Reshaping a Minibinder Against an SRPBCC Family Protein

Our starting design is a helical minibinder of 70 residues that lays its first two helices against an SRPBCC family protein from Catellatospora. The structures and binding effects we'll discuss may be plausible, but all are computed and none is measured.

Here is the target: MAVAHLAHSWHVDSAPETVFAHLTAPENYIGLSPLIVAVRDVRPGTGERGEPVTDYVAVERFRFLKVLHWDNLIRVRMRVVAPGTALRQSVVSPGGVRLEWTVRLTPDGAGATIDDQMEITMAAPMRGFVTGQARSVQLHRAAELTRRMAR

And here is the starting binder: SPLDRFSPEEQRLYRRIARLGMRLAEAFFEHLGEDPSPERLRGAAWFFGRAAFHQETGDSERFYEFSQAQ

Computed backbone of the complex, before any changes:
């Protein structure tokens, strides 16, 4: 069992509450995370401490050739850690990859600084690949969110 | 031997899926236009092999046990 930690911090041109509202709508992850092609089974609820929770299934599509693909169905629990400023997403993949993704938002002029933290648990032989893919997703997501928030 | 707990049929399945995992890993990086390090390539082969084995049997942990016994 191996654990990896990835962090990225950057600025966007929208206020924290605008960024937070965007990130708490599961359908907005389509295209934000580059492998997510669909979101299903969205179920809002309440956590054990009374916090808002949303469970959903994300469909990650891996492509191998022009027409060959494989869809990995991941289960996600999104918890509001601090309304308007922090959320955490717990992700469970088939095959034992687990990811805790935390986003924290800080006012930064008229915009926001976004702190993106990922903690990934996986079998050790997969570490290089999973960590490399996770870093690529983290950077893609940051760039795409920045574009969305500039509008 | 560590492999004695695996039937000949299981051993054949594991070896075929390990080869498939490597082919899938190579195809994945070719699709992306990347030239991965050996460590990344082996990691991808493990990831896709576990996914393929899970698809066949419902059990990804058995694939890991077999690979550790080799």
């Amino acid at each position: 069992m191996a654990v990896a930690h990835l962090a990225h911090s950057w600025h966007v041109d929208s206020a924290p509450e605008t960024v937070f509202a965007h990130l708490t709508a599961p359908e907005n992850y389509i295209g934000l995370s580059p492998l997510i092609v669909a979101v299903r089974d969205v179920r809002p609820g309440t956590g054990e401490r009374g916090e808002p929770v949303t469970d959903y299934v994300a469909v990650e599509r891996f492509r191998f050739l022009k027409v060959l693909h494989w869809d990995n169905l991941i289960r996600v629990r999104m918890r509001v850690v601090a309304p308007g400023t922090a959320l955490r997403q717990s992700v469970v993949s088939p095959g034992g990859v687990r990811l805790e993704w935390t986003v924290r938002l800080t006012p930064d002029g008229a915009g926001a600084t976004i702190d993106d933290q990922m903690e990934i648990t996986m079998a050790a032989p997969m570490r290089g690949f999973v960590t490399g893919q996770a870093r690529s997703v983290q950077l893609h997501r940051a760039a795409e969110l920045t574009r969305r928030m500039a509008r | 031997s560590p492999l004695d707990r695996f039937s000949p049929e299981e051993q054949r399945l594991y070896r075929r899926i390990a080869r498939l995992g490597m082919r899938l890993a190579e195809a994945f990086f070719e699709h992306l236009g990347e030239d991965p390090s050996p460590e990344r390539l082996r990691g991808a082969a493990w990831f896709f092999g576990r996914a393929a084995f899970h698809q066949e049997t419902g059990d990804s942990e058995r694939f890991y046990e077999f690979s550790q016994a080799q």

The binder's first helix rests on the target's Phe62, Phe64 and Phe129. Its second helix shares those rings and extends to the target's Trp70, Gly95, Pro125 and Met126, while its third touches target Ala123. Each round makes one swap in the best design so far.

We begin on the first helix. Predicted affinity following F28Y turns out about the same. The binder's Phe28 lies against target Phe62, Phe64, Phe129 and Gln133, and tyrosine keeps these contacts while adding a hydrogen bond to Gln133. But binder Arg40 loses its own bond to that glutamine, so we may simply be trading partners. We keep phenylalanine.

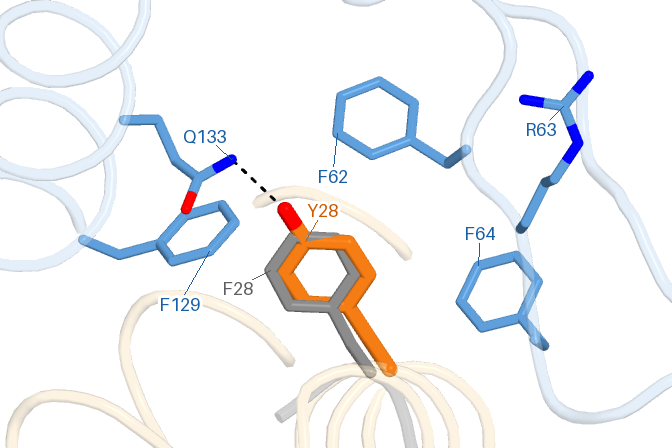
F28Y, with the old side chain in gray, the new one in orange, and target Phe62, Phe64, Phe129 and Gln133 in blue. Only one of the repeated predictions is pictured each time, with dashes for its possible hydrogen bonds; the text counts only contacts that most of the models share.

For A51N, on the second helix, the affinity prediction shows no real change. Alanine touches the target's Trp70. Asparagine does too, and also hydrogen bonds to the backbone of target Gly95. Perhaps that bond only repays the cost of taking an amide out of water. The swap is set aside.

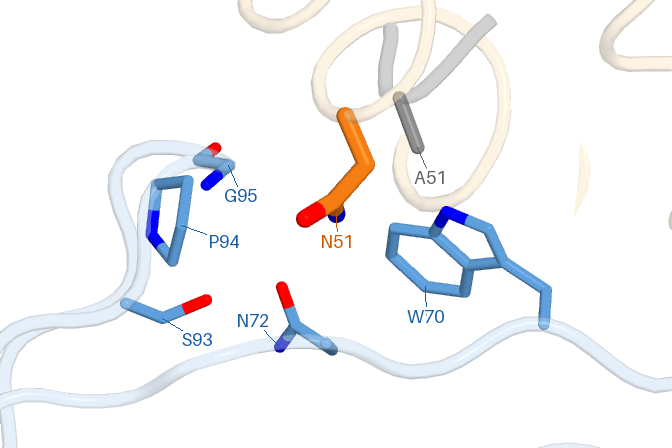
A51N beside target Trp70, Asn72, Pro94 and Gly95.

The modeled complex suggests that G43D greatly loosens binding. The binder's Gly43, on the second helix, just grazes target Pro125, Met126 and Phe129. With aspartate the binder cannot be placed reliably, probably because this tight, oily spot has little room for a side chain and nothing to offset a charge. Glycine stays.

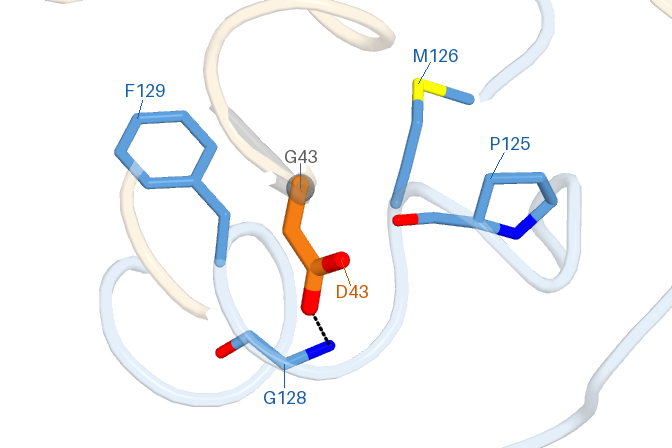
G43D near target Pro125, Met126, Gly128 and Phe129.

Back on the first helix, computed affinity after F29Y is essentially unchanged. Either ring leans on target Phe129. The added hydroxyl finds no partner on the target, and binder Arg40 again loses its bond to target Gln133. We leave Phe29 alone.

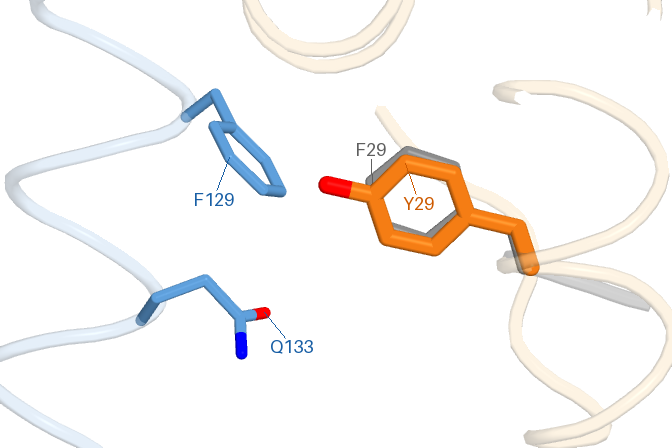
F29Y with target Phe129 and Gln133.

With F47Y, the predicted verdict on affinity is a tie. From the second helix, Phe47 nestles among target Phe62, Met126 and Phe129. Tyrosine also reaches target Gly95 and Val97, and hydrogen bonds to target Asn72 and Ser93. Elsewhere, binder Gln55 gains a bond to the backbone of target Asp71, while Arg40's bond to the target disappears. The cost of burying polar groups may cancel the gains, and we retain phenylalanine.

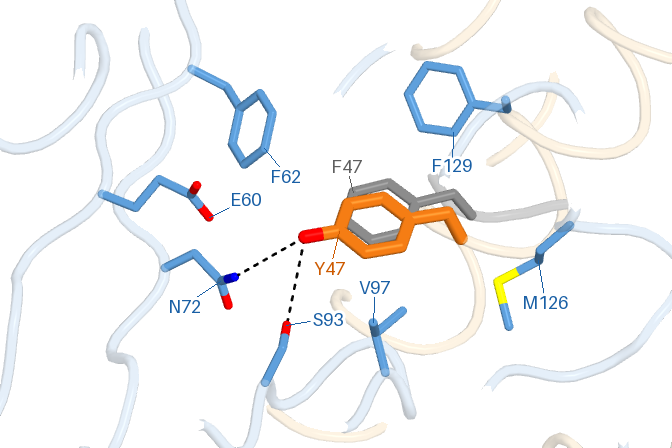
F47Y among target Phe62, Asn72, Ser93, Val97, Met126 and Phe129.

Modeling suggests that A44R weakens binding severely. The binder's Ala44, also on the second helix, sits directly against target Phe129. Arginine yields no trustworthy arrangement of the complex, plausibly because a long, charged chain cannot fit where a methyl group does. We discard it.

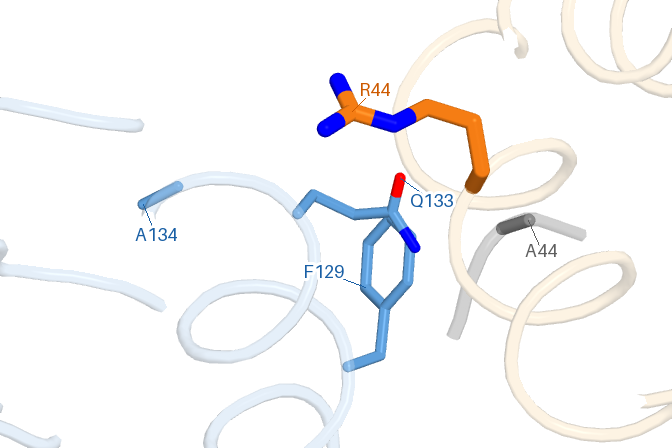
A44R near target Phe129, Gln133 and Ala134.

At the same position, expected affinity following A44S comes out lower, though the drop is smaller than with arginine. Alanine's contact with target Phe129 again gives way to an uncertain placement. Since serine is small, bulk is unlikely to be the whole story: this spot seems to want something both small and nonpolar. We still hold the starting design.

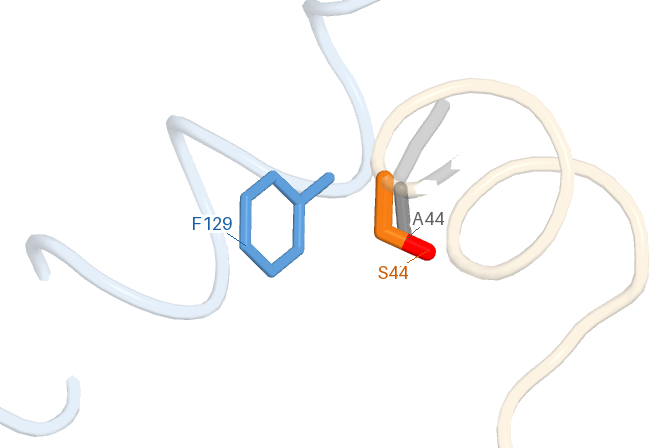
A44S beside target Phe129.

For A51L, the affinity prediction shows an improvement. Where alanine touches only target Trp70, leucine spreads across Trp70, Asn72, Pro94 and Gly95. The binder's Leu24 and Ala52 also come into contact with that tryptophan. Asparagine, of similar size, brought no benefit here, so the likely gain is from filling the space with nonpolar surface. This becomes the best design so far.

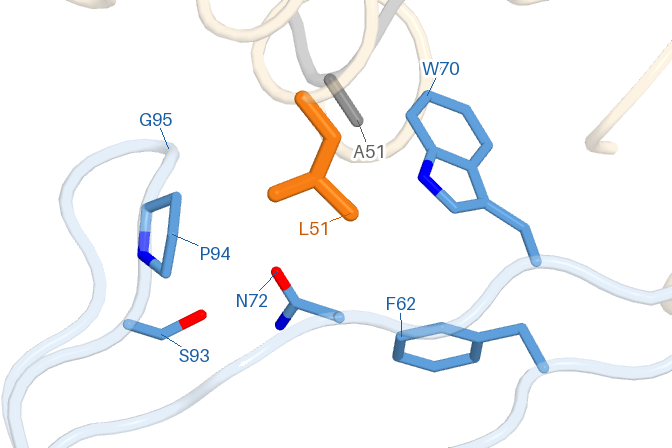
A51L among target Phe62, Trp70, Asn72, Pro94 and Gly95.

Next door, the modeled complex suggests that A52L leaves binding much as it is. Alanine already meets target Trp70, and leucine reaches nothing further, although binder Trp46 picks up a contact with target Met126. The extra bulk appears unnecessary, so we keep alanine.

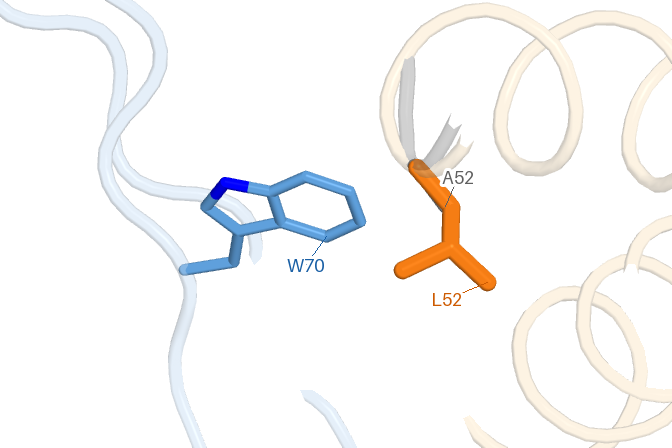
A52L beside target Trp70.

Predicted affinity following H31N turns out about level. On the first helix, His31 now touches target Arg63, Phe64 and Leu65 and hydrogen bonds to the Leu65 backbone. Asparagine keeps only the packing with Phe64 and Leu65. Binder Glu30 also leaves Leu65, and binder Arg50 and Gln55 lose their bonds to target Gly95 and Trp70, respectively. These interactions apparently contribute little on balance. Histidine remains.

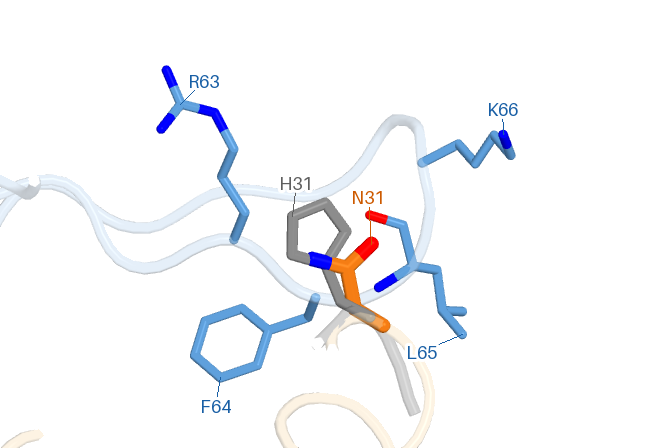
H31N alongside target Arg63, Phe64, Leu65 and Lys66.

For R40Q, computed affinity hardly departs from the best design so far. Arginine, early in the second helix, hydrogen bonds to target Gln133, whereas glutamine merely brushes target Phe129. That bond looks dispensable, perhaps because water can replace it. With nothing gained, we keep arginine.

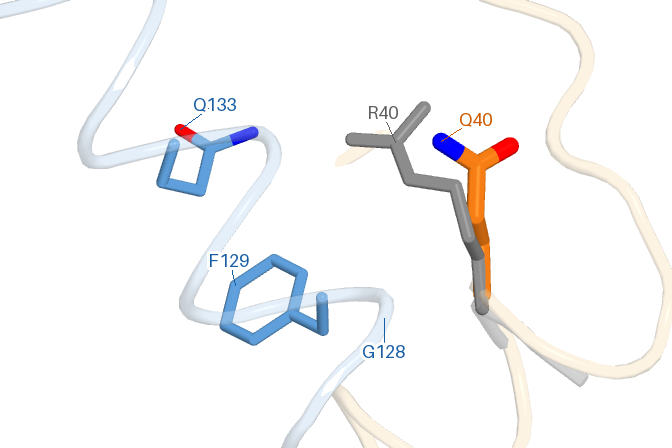
R40Q near target Gly128, Phe129 and Gln133.

The model suggests that F48D loosens binding drastically. The binder's Phe48 projects from the second helix into the cluster of target Phe62, Phe64 and Phe129. With aspartate, no dependable bound structure emerges. The swap presumably both empties a hydrophobic space and puts a charge among aromatic rings, and we drop it.

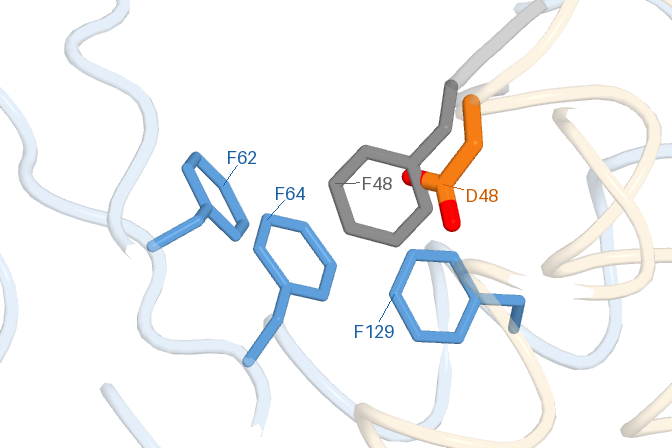
F48D among target Phe62, Phe64 and Phe129.

Expected affinity following W46L turns out higher. In the best design so far, this second-helix tryptophan touches only target Pro125. Leucine meets both Pro125 and Met126, and binder Phe47 gains target Gly95, although binder Gln55 loses its hydrogen bond to target Trp70. The smaller side chain may let the helix settle more snugly. We carry Leu46 forward with Leu51.

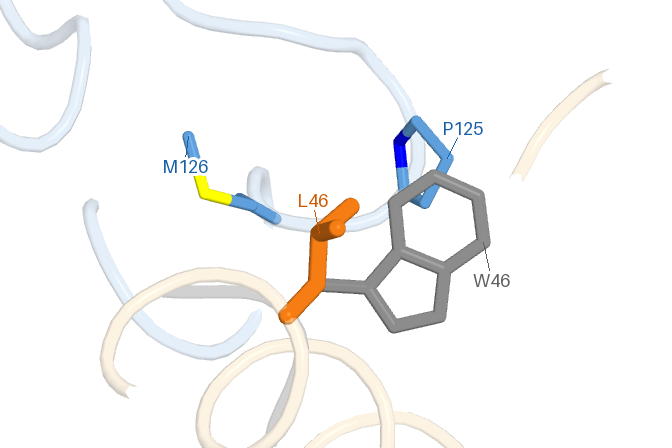
W46L beside target Pro125 and Met126.

With E26R, the affinity forecast is about the same. Neither glutamate nor arginine at this first-helix position makes lasting contact with the target, which may be why reversing the charge matters so little. Glutamate stays.

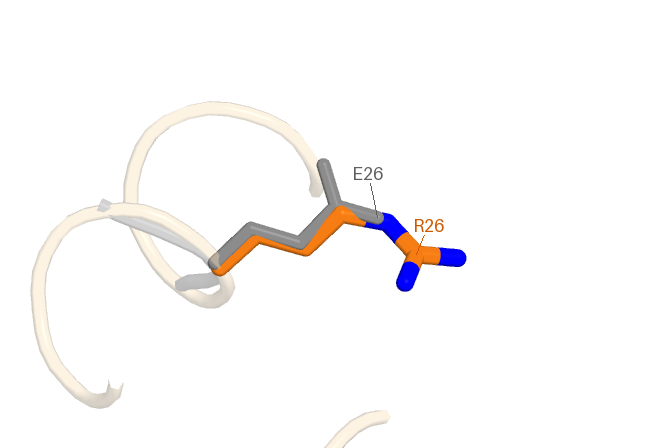
E26R, with no target residue close enough to draw.

The modeled complex suggests that A52K makes little difference to binding. Lysine touches target Trp70 just as alanine does, possibly through its hydrocarbon stem. Taken with the earlier leucine, this suggests a tolerant position, and we continue with alanine.

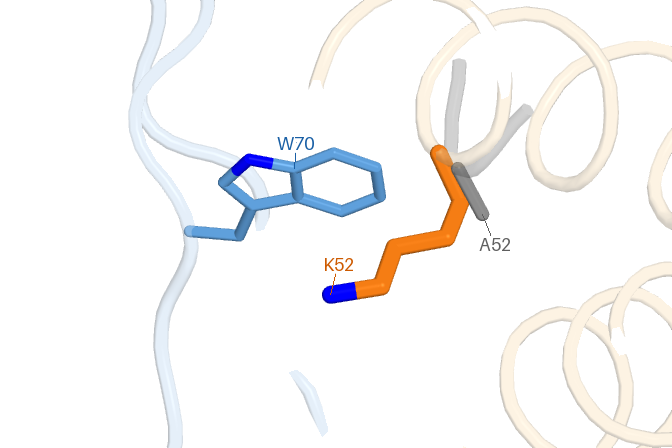
A52K next to target Trp70.

Computed affinity after H31R comes out roughly unchanged. Arginine preserves histidine's contacts with target Arg63 and Phe64 and its bond to the target's Leu65 backbone, but loses the packing against Leu65. It also brings a positive charge close to Arg63, a repulsion that water may soften. We don't adopt it.

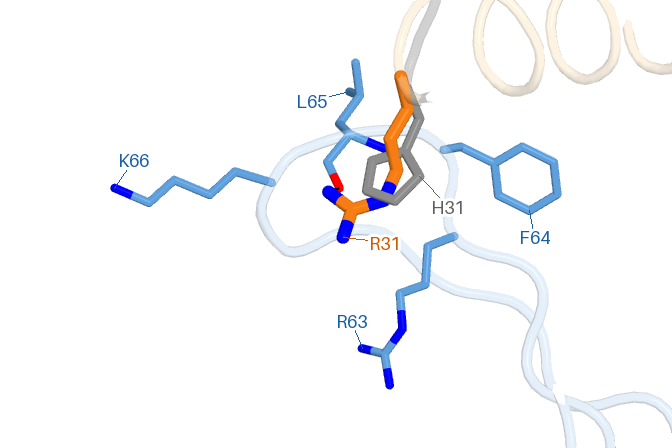
H31R alongside target Arg63, Phe64, Leu65 and Lys66.

For F53A, the prediction is a gain in affinity over the best design so far. Neither residue at this second-helix position consistently touches the target, though binder Leu51 now reaches target Phe62. Removing the ring might let the helix adjust, but the contacts don't establish a cause. Ala53 joins the two leucines.

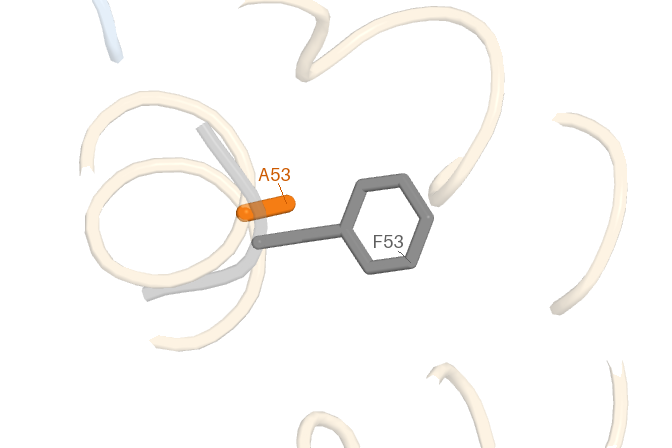
F53A, with no target residue within drawing range.

On the third helix, modeling suggests that Y64L scarcely alters binding. The binder's Tyr64 rests on target Ala123, and leucine does likewise, while binder Arg50 loses its bond to the backbone of target Gly95. An aromatic ring seems optional here, but tyrosine is retained.

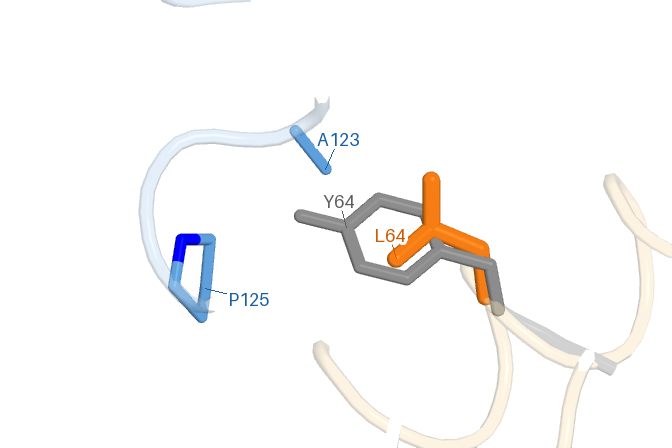
Y64L near target Ala123 and Pro125.

With Ala53 now in place, predicted affinity following H31R again turns out about the same. Both side chains contact target Arg63 and Phe64. This time arginine exchanges histidine's backbone bond to target Leu65 for packing against that residue, still with its charge near Arg63. The effects may be small or may cancel, and histidine stays.

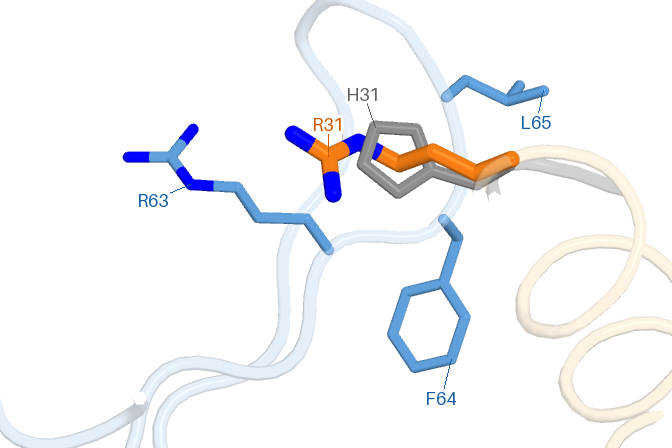
H31R beside target Arg63, Phe64 and Leu65.

The best design overall therefore combines A51L, W46L and F53A. Its interface is modeled with confidence, and it is predicted to bind far better than the start.

Here is its sequence: SPLDRFSPEEQRLYRRIARLGMRLAEAFFEHLGEDPSPERLRGAALFFGRLAAHQETGDSERFYEFSQAQ

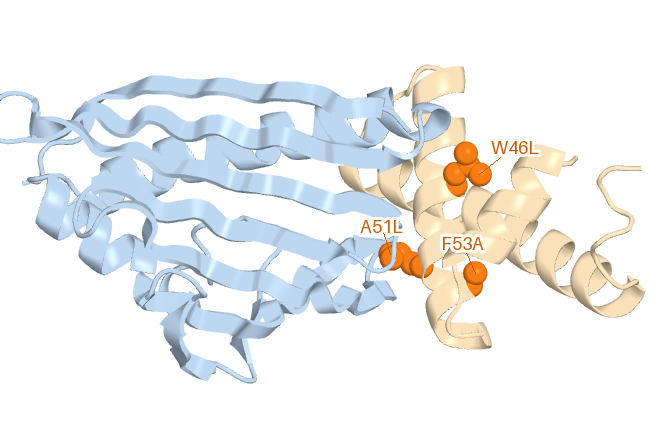
The whole final complex, with the target in pale blue, the binder in pale orange, and the changed side chains Leu46, Leu51 and Ala53 as orange spheres.

So what does this target want? The predictions favor a closely fitted, nonpolar face over its Phe62, Phe64 and Phe129. The binder supplies that with the rings of Phe28, Phe47 and Phe48, flanked by Leu24, Ala27 and Phe29. Leucine is favored at binder position 51, against target Trp70, Pro94 and Gly95, and at position 46, against target Pro125 and Met126. Where the second helix passes close to target Phe129, the preference is for glycine at 43 and alanine at 44. Alanine is also favored over phenylalanine at 53, for reasons that remain unclear.

The predictions argue against charged side chains at binder positions 43, 44 and 48, and against even a small polar one at 44. Positions 26, 31, 40, 52 and 64 of the binder tolerate the alternatives we've seen, and extra hydrogen bonds from positions 28, 47 and 51 bring no clear advantage. On this surface, predicted binding responds mainly to nonpolar side chains sized to the space available.